The target was elongation factor P from Duganella.

Target sequence: MKPAKEIRVGNIIMVDAKPFIVLRSDVNGSSRTGFTYKWKMKNLLTNAPFESVFRGDDKFDVVVLDKKPVTYSYFADPLYVFMDADYEQYEIEEENLGDALNYLKDGMECEAVFYDGKAISVELPTTIQRQIVYSEPAVKGNTSGNVTKEAKIENAIEAKQFSIQVPLFVSQDDIVEIDTRTNEFKKVVRN

Starting minibinder sequence: SEARRRIDRLGERLLREAGKLPDPEVIEEMMSLLREAGPADAEVREQIREMFRIVSRIRKAARQ

The predicted pose of the binder on its target:
């Protein structure tokens, strides 16, 4: 078990026998008055947000969840079905996929995340490549001073339109590299 | 139906190749049927899912 002062954003802890990922940590207080930690967290089983305040000496179990390579195979309304190398099937609800839905396409490789023997979510590759299917015209003289524009990427789930901000030099049909954790453009990919 | 005939052909191929993983073409056809299935095709979807469970068992047995 670790004290709250050792817990960092990205750690997964058990609270009331449920796994939570710490998304944000705000620290208040001093060495004289004691420190308190306000955490914004997400329940990994339900995706529900949770916020609470803890003292620096409060102790928590930090967990590491098992991961297994899978590929996205098909949608079986309302479940998204992934398969491993042995064609074992893992069904995950849309609610538990979150932002991954913006990037899923047939045959996409990712990792299934397991808790208590059950697949509860997937982690996408940190970076992916997608073709730009539409980009705004580059308009000089934007009064906000923006050096980026909206572009739509190829997505596998046709009912979901997803846009990212790209530099003005990016054009339709370019292949771009995207950070799936931040939803941000990284670079134009040659070939 | 046409989907039923495709499933029957896939089942026959799986039986003929008992104990072996199917050719990639069979896997792709099974996947295509799953992706084409709509809400009204729940029986088709479930049959293909069961075929994948069989393939999974064959692959796991081959590694033991």
């Amino acid at each position: 078990m670790k004290p709250a002062k050792e817990i960092r954003v990205g750690n997964i802890i058990m609270v009331d026998a449920k796994p939570f990922i710490v998304l944000r940590s705000d620290v208040n207080g001093s060495s004289r008055t004691g420190f308190t930690y306000k955490w914004k967290m997400k329940n990994l089983l339900t995706n529900a947000p949770f916020e609470s305040v803890f003292r620096g000496d409060d102790k928590f179990d930090v967990v590491v969840l098992d991961k297994k390579p899978v590929t996205y195979s098909y949608f079986a309304d309302p479940l998204y079905v992934f398969m491993d190398a042995d064609y074992e099937q893992y069904e995950i609800e849309e609610e538990n996929l979150g932002d991954a839905l913006n990037y899923l396409k047939d045959g996409m490789e990712c990792e299934a995340v397991f808790y208590d023997g059950k697949a509860i979510s997937v982690e996408l590759p940190t970076t992916i490549q997608r073709q730009i299917v539409y980009s705004e015209p580059a308009v000089k003289g934007n009064t906000s001073g923006n050096v980026t524009k909206e572009a739509k990427i190829e997505n596998a789930i046709e009912a979901k339109q997803f846009s990212i901000q790209v530099p003005l030099f990016v054009s339709q049909d370019d292949i771009v590299e995207i950070d799936t954790r931040t939803n941000e453009f990284k670079k134009v990919v040659r070939n | 139906s046409e989907a039923r005939r495709r499933i029957d052909r896939l089942g026959e191929r799986l039986l003929r190749e008992a104990g072996k993983l199917p050719d990639p073409e069979v896997i792709e056809e099974m996947m295509s049927l799953l992706r084409e299935a709509g809400p009204a095709d729940a029986e088709v979807r479930e049959q293909i899912r069961e075929m994948f469970r069989i393939v999974s068992r064959i692959r796991k047995a081959a590694r033991q």

All structures and binding effects described here came from computation, not from experiment.

The first mutant carried R35H in the binder's second helix, and predicted affinity stayed about level. Neither the arginine nor the histidine version could be placed reliably on the target, so there were no contacts to compare. The starting design remained the incumbent, the best design so far and the basis for the next mutant.

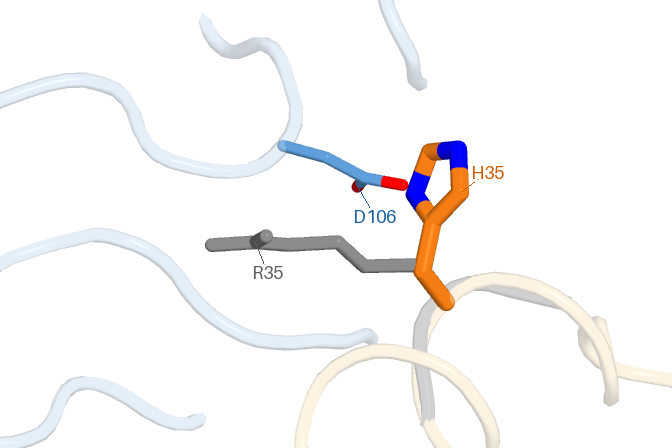
R35H near target Asp106, with the old binder laid onto the new pose, the old side chain in gray, the new one in orange and the target residue in blue. Each close-up shows one of several predicted models, with close polar atoms joined by dashes; the discussion ignores those that don't recur across predictions.

R59E, in the third helix, was predicted to impair binding and was dropped. The swap turned a positive charge negative, but with the binder's placement still uncertain, no particular contact could be blamed.

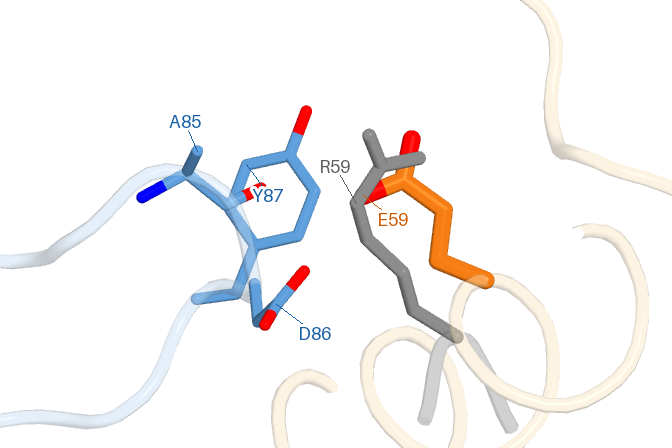
R59E with target Ala85, Asp86 and Tyr87.

R45V and R53Q entered the third helix together, and predicted affinity rose. The binder now took up a well-defined position, with Val45 against target Tyr74 and Ala76, and Gln53 just grazing target Gln89. A compact, nonpolar valine plausibly suited that ring and methyl group better than a long, charged arginine, although the gain could not be assigned to either swap alone. The double mutant became the incumbent.

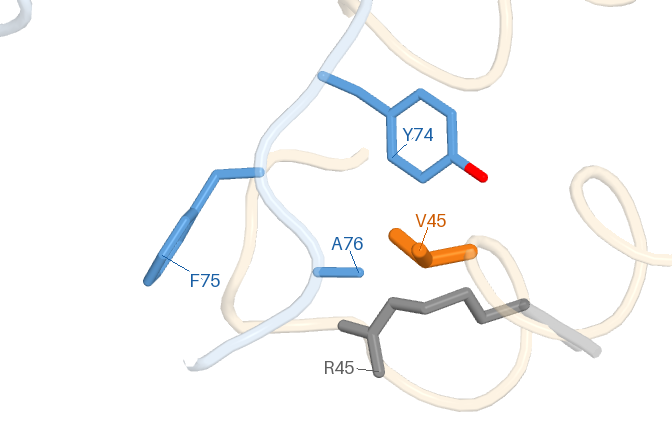
R45V with target Tyr74, Phe75 and Ala76.

A62L, near the end of the third helix, made no appreciable difference by the score. Neither alanine nor the larger leucine kept in touch with the target. Binder Lys60 stopped resting against target Glu88, apparently at little cost. The swap was not kept.

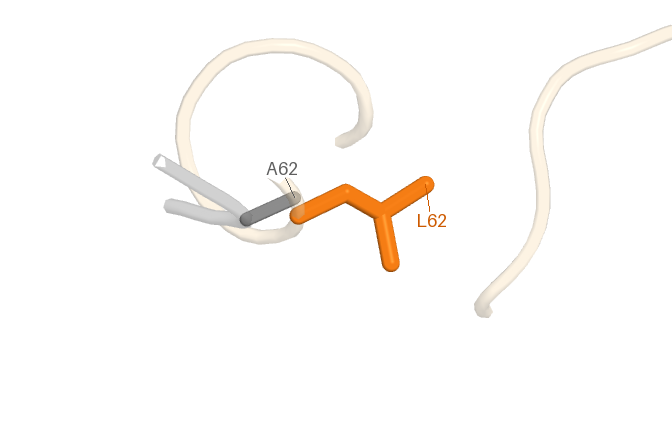
A62L, with no target residue near enough to draw.

The mutant with I7A in the first helix was superior by the score. Position 7 made no lasting contact with the target before or after, so the effect was presumably indirect, perhaps through a shift in how the helices sat together. Binder Arg35 gained a hydrogen bond to the backbone of target Ser73 and settled against target Asp106. Meanwhile, binder Pro39 and Val45 lost touch with target Phe75 and Ala76, respectively. Ala7 was carried forward.

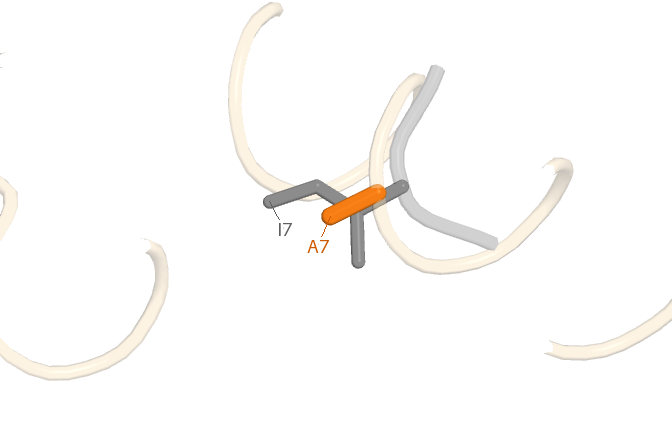
I7A, with no target residue within drawing distance.

With L34F in the second helix, predicted affinity fell sharply. Leu34 had lain against target Tyr74, and phenylalanine kept that contact while also reaching target Met83. The contacts alone did not explain the loss, but a bulky, rigid ring may have crowded the interface. The incumbent kept its leucine.

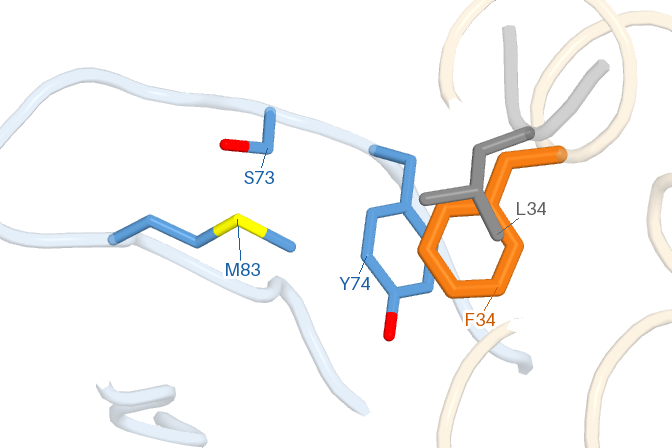
L34F with target Ser73, Tyr74 and Met83.

M31N, a turn earlier on the same helix, was predicted to diminish binding greatly and was rejected. Binder Met31 had nestled against target Met83, whereas the shorter, polar asparagine found no steady partner. The hydrogen bond from binder Arg35 to the backbone of target Ser73 vanished too, suggesting that the nonpolar contact helped hold its neighbours in place.

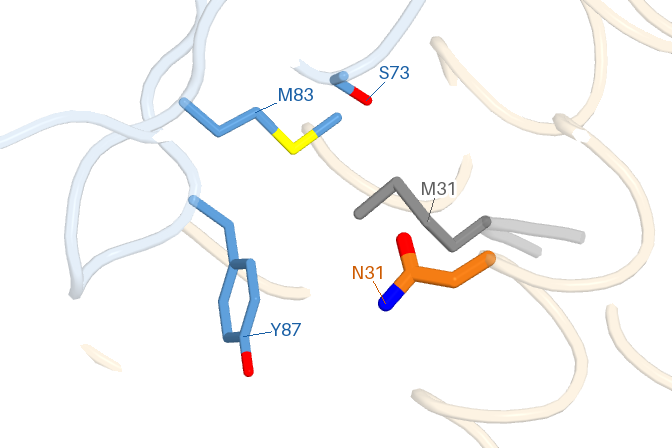
M31N with target Ser73, Met83 and Tyr87.

R35V proved far inferior to the incumbent by the score. Arginine had both hydrogen-bonded to the backbone of target Ser73 and leaned on target Asp106. Valine, short and without a side-chain hydrogen-bond donor, only brushed Asp106. Reach and polarity both seemed to matter here, and Arg35 stayed.

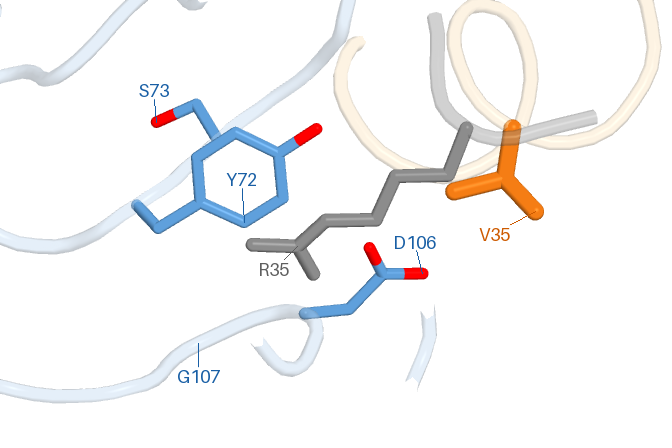
R35V with target Tyr72, Ser73, Asp106 and Gly107.

Pairing E12R in the first helix with the reversion Q53R in the third lowered predicted affinity. Position 12 had no persistent target contact in either form, and position 53 only skimmed target Gln89 in both, so the contacts offered no explanation. Both swaps made the binder more positive, but their effects could not be separated, and neither was retained.

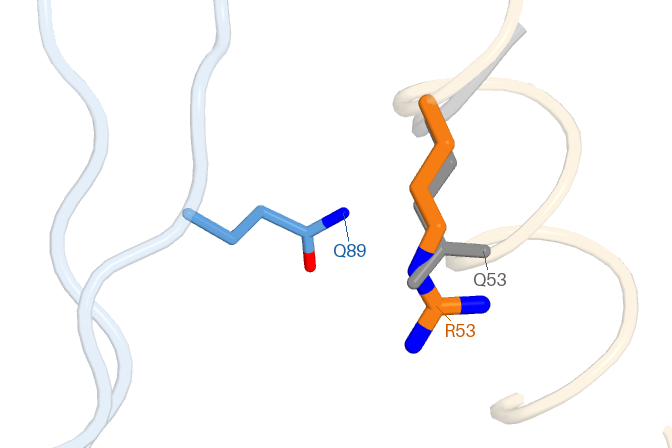
Q53R with target Gln89.

I27T, in the second helix, was predicted to impair binding. Ile27 had rested on target Tyr87, and threonine kept that contact while adding a hydrogen bond to it. The new bond probably did not repay the loss of nonpolar surface, since a polar group must give up bonds to water when it enters an interface. The incumbent stood.

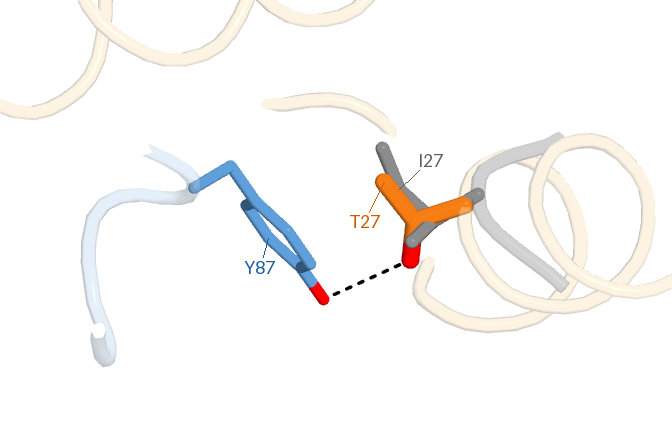
I27T with target Tyr87.

Predicted affinity hardly moved with R49A in the third helix. Binder Arg49 had hydrogen-bonded to target Gln89 through its own backbone, and alanine did the same. The long side chain therefore looked dispensable, but removing it brought no clear benefit and the swap was set aside.

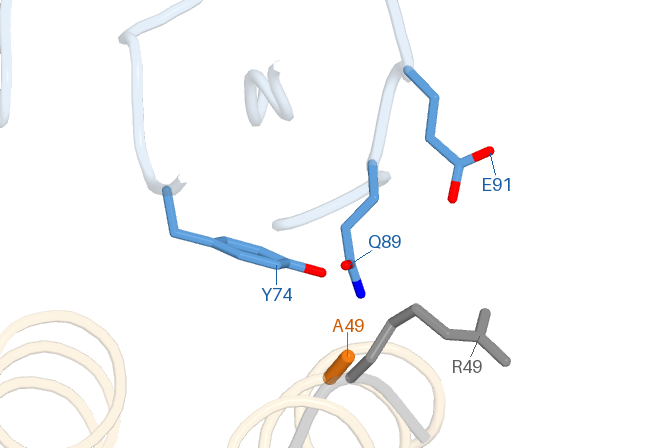
R49A with target Tyr74, Gln89 and Glu91.

S56D, farther along that helix, sent predicted affinity steeply down. Ser56 had formed hydrogen bonds with target Glu88 and the backbone of target Asp86. With aspartate there, the binder no longer had a dependable placement at all. Replacing a hydroxyl donor with a negative charge beside these acidic residues probably caused repulsion as well as breaking the bonds. Serine was kept.

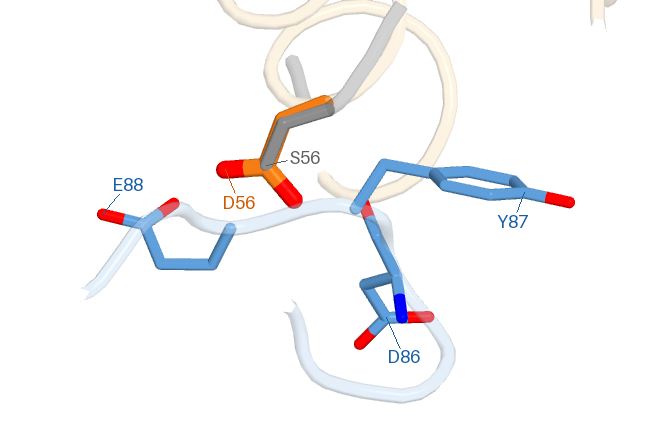
S56D with target Asp86, Tyr87 and Glu88, the mutant laid onto the earlier design's pose.

A mutant combining L34Y and R35Q was inferior by the score and was discarded. Tyr34 preserved leucine's contact with target Tyr74 and added a hydrogen bond to the backbone of target Phe75. Gln35, however, lost arginine's bond to the backbone of target Ser73 and scarcely reached target Asp106. Binder Lys60 also came away from target Asp86. Extra bulk at position 34, the missing arginine, or both could have been responsible.

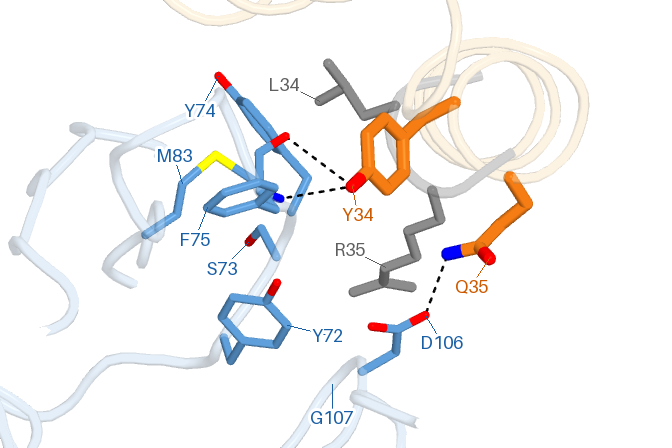
L34Y and R35Q with target Tyr72, Ser73, Tyr74, Phe75, Met83, Asp106 and Gly107.

L34A was predicted to boost binding. Alanine still touched target Tyr74, as leucine had, and new contacts appeared around it: binder Met31 met target Ser73, binder Val45 returned to target Ala76, and binder Phe52 reached target Gln89. A smaller side chain probably let the helices settle closer to the target's strands, a reading that also fitted the losses seen with aromatic rings here. This mutant became the incumbent.

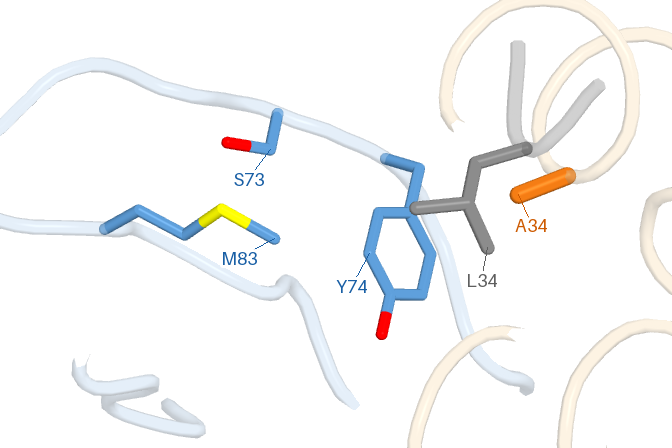
L34A with target Ser73, Tyr74 and Met83.

F52Y, in the third helix, brought a large fall in predicted affinity. Phe52 had sat among target Tyr74, Met83, Tyr87 and Gln89, and tyrosine held on to all but Tyr74. The only chemical difference was a hydroxyl group, which may have lacked room or a bonding partner in this largely nonpolar patch. Phenylalanine stayed.

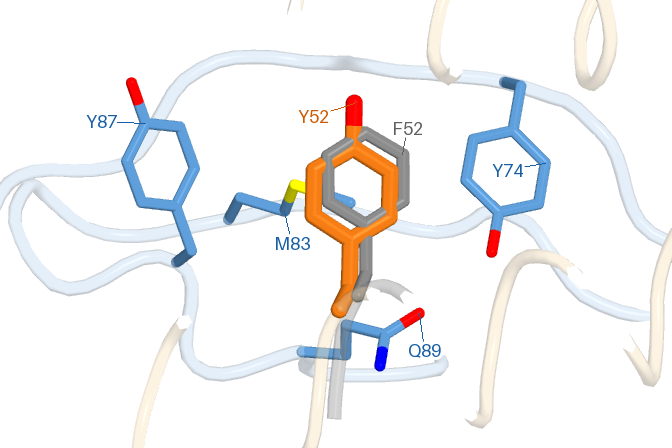
F52Y with target Tyr74, Met83, Tyr87 and Gln89.

Together, R35N and F52T were predicted to impair binding severely. In the incumbent, Arg35 bonded to the backbone of target Ser73, lay against target Tyr74 and formed a salt bridge with target Asp106. Asparagine kept the Ser73 and Tyr74 interactions and added a bond to the backbone of target Phe75, but traded the salt bridge for a hydrogen bond. Thr52 reached only target Gln89, giving up Tyr74, Met83 and Tyr87. New contacts from binder Met31 to target Tyr74 and binder Arg59 to target Tyr87 did not compensate. Losing the ring was a plausible cause, though this pair did not isolate it, and neither swap was adopted.

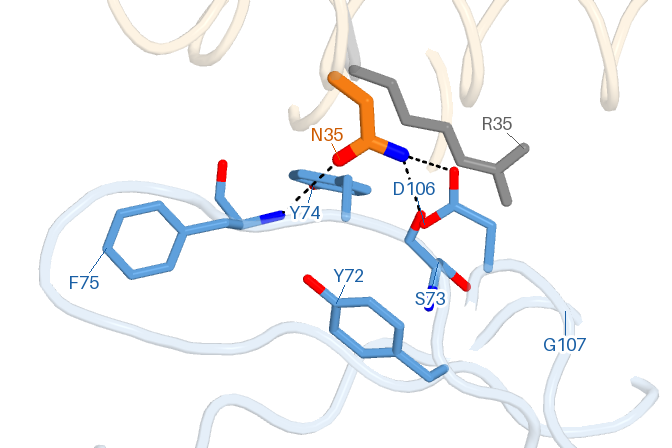
R35N with target Tyr72, Ser73, Tyr74, Phe75, Asp106 and Gly107.

By the score, R35K was inferior to the incumbent. Lysine maintained the salt bridge with target Asp106 but lost the bond to the backbone of target Ser73 and the contact with target Tyr74. Binder Met31 also slipped off Ser73. Positive charge alone seemed insufficient, probably because arginine's broad, flat tip could engage several partners at once. Arg35 was retained.

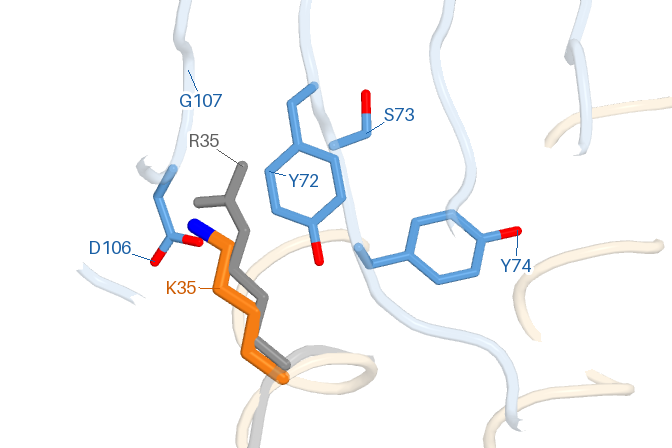
R35K with target Tyr72, Ser73, Tyr74, Asp106 and Gly107.

S56R was predicted to diminish binding and was not taken up. Arginine touched target Tyr87, as serine had, and formed a salt bridge with target Glu88, but gave up serine's hydrogen bond to the backbone of target Asp86. Binder Lys60 lost both its contact with Asp86 and its own bridge to Glu88, so the new salt bridge appeared merely to displace an existing one.

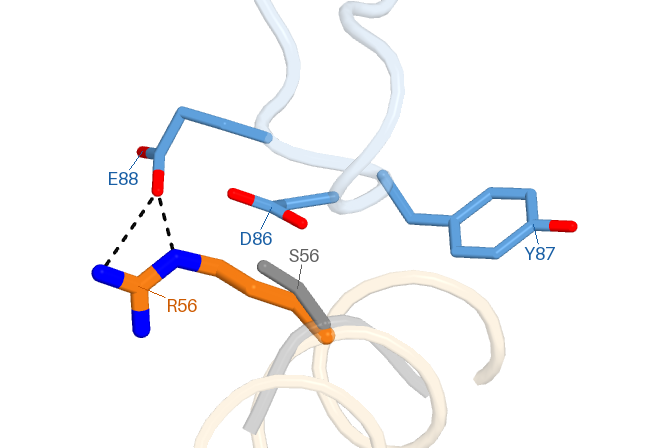
S56R with target Asp86, Tyr87 and Glu88.

The best design overall carried I7A, L34A, R45V and R53Q. It was far superior to the starting design by the score, and its interface was predicted with confidence.

Final sequence: SEARRRADRLGERLLREAGKLPDPEVIEEMMSLAREAGPADAEVVEQIREMFQIVSRIRKAARQ

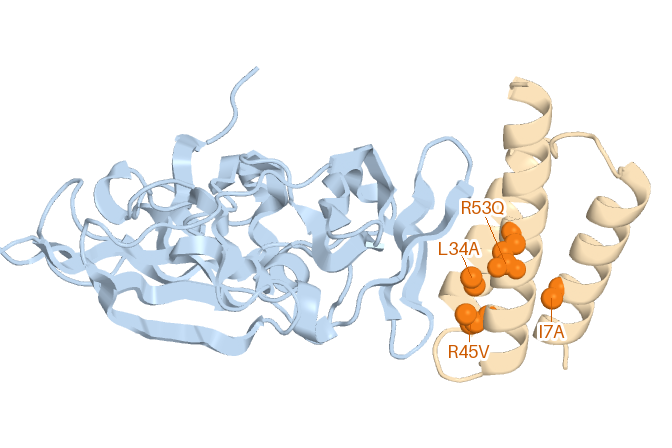
The whole final complex, with the target in pale blue, the binder in pale orange and the side chains that differ from the start as orange spheres.

The predictions favored a binder that laid its second and third helices across the strands bearing target Tyr74, Met83 and Tyr87, and met them with nonpolar side chains. Binder Phe52 sat at the centre, supported by Met31 and Ile27, with a small alanine at position 34. Binder Val45 extended this patch to target Ala76, though its benefit was seen only alongside Gln53. Away from the interface, alanine was preferred to isoleucine at binder position 7.

Around that core, the predictions favored precise polar partners. Binder Arg35 linked the backbone of target Ser73 with target Asp106, and the small hydroxyl of binder Ser56 bonded to the backbone of target Asp86. Binder Arg59, Lys60 and Arg63 supplied positive charge opposite target Asp86 and Glu88, although their individual contributions in this pose went untested. The changes to avoid, by these predictions, were aromatic bulk at position 34, polar side chains at 27, 31 or 52, replacing the arginine at 35, and a charge of either sign at 56.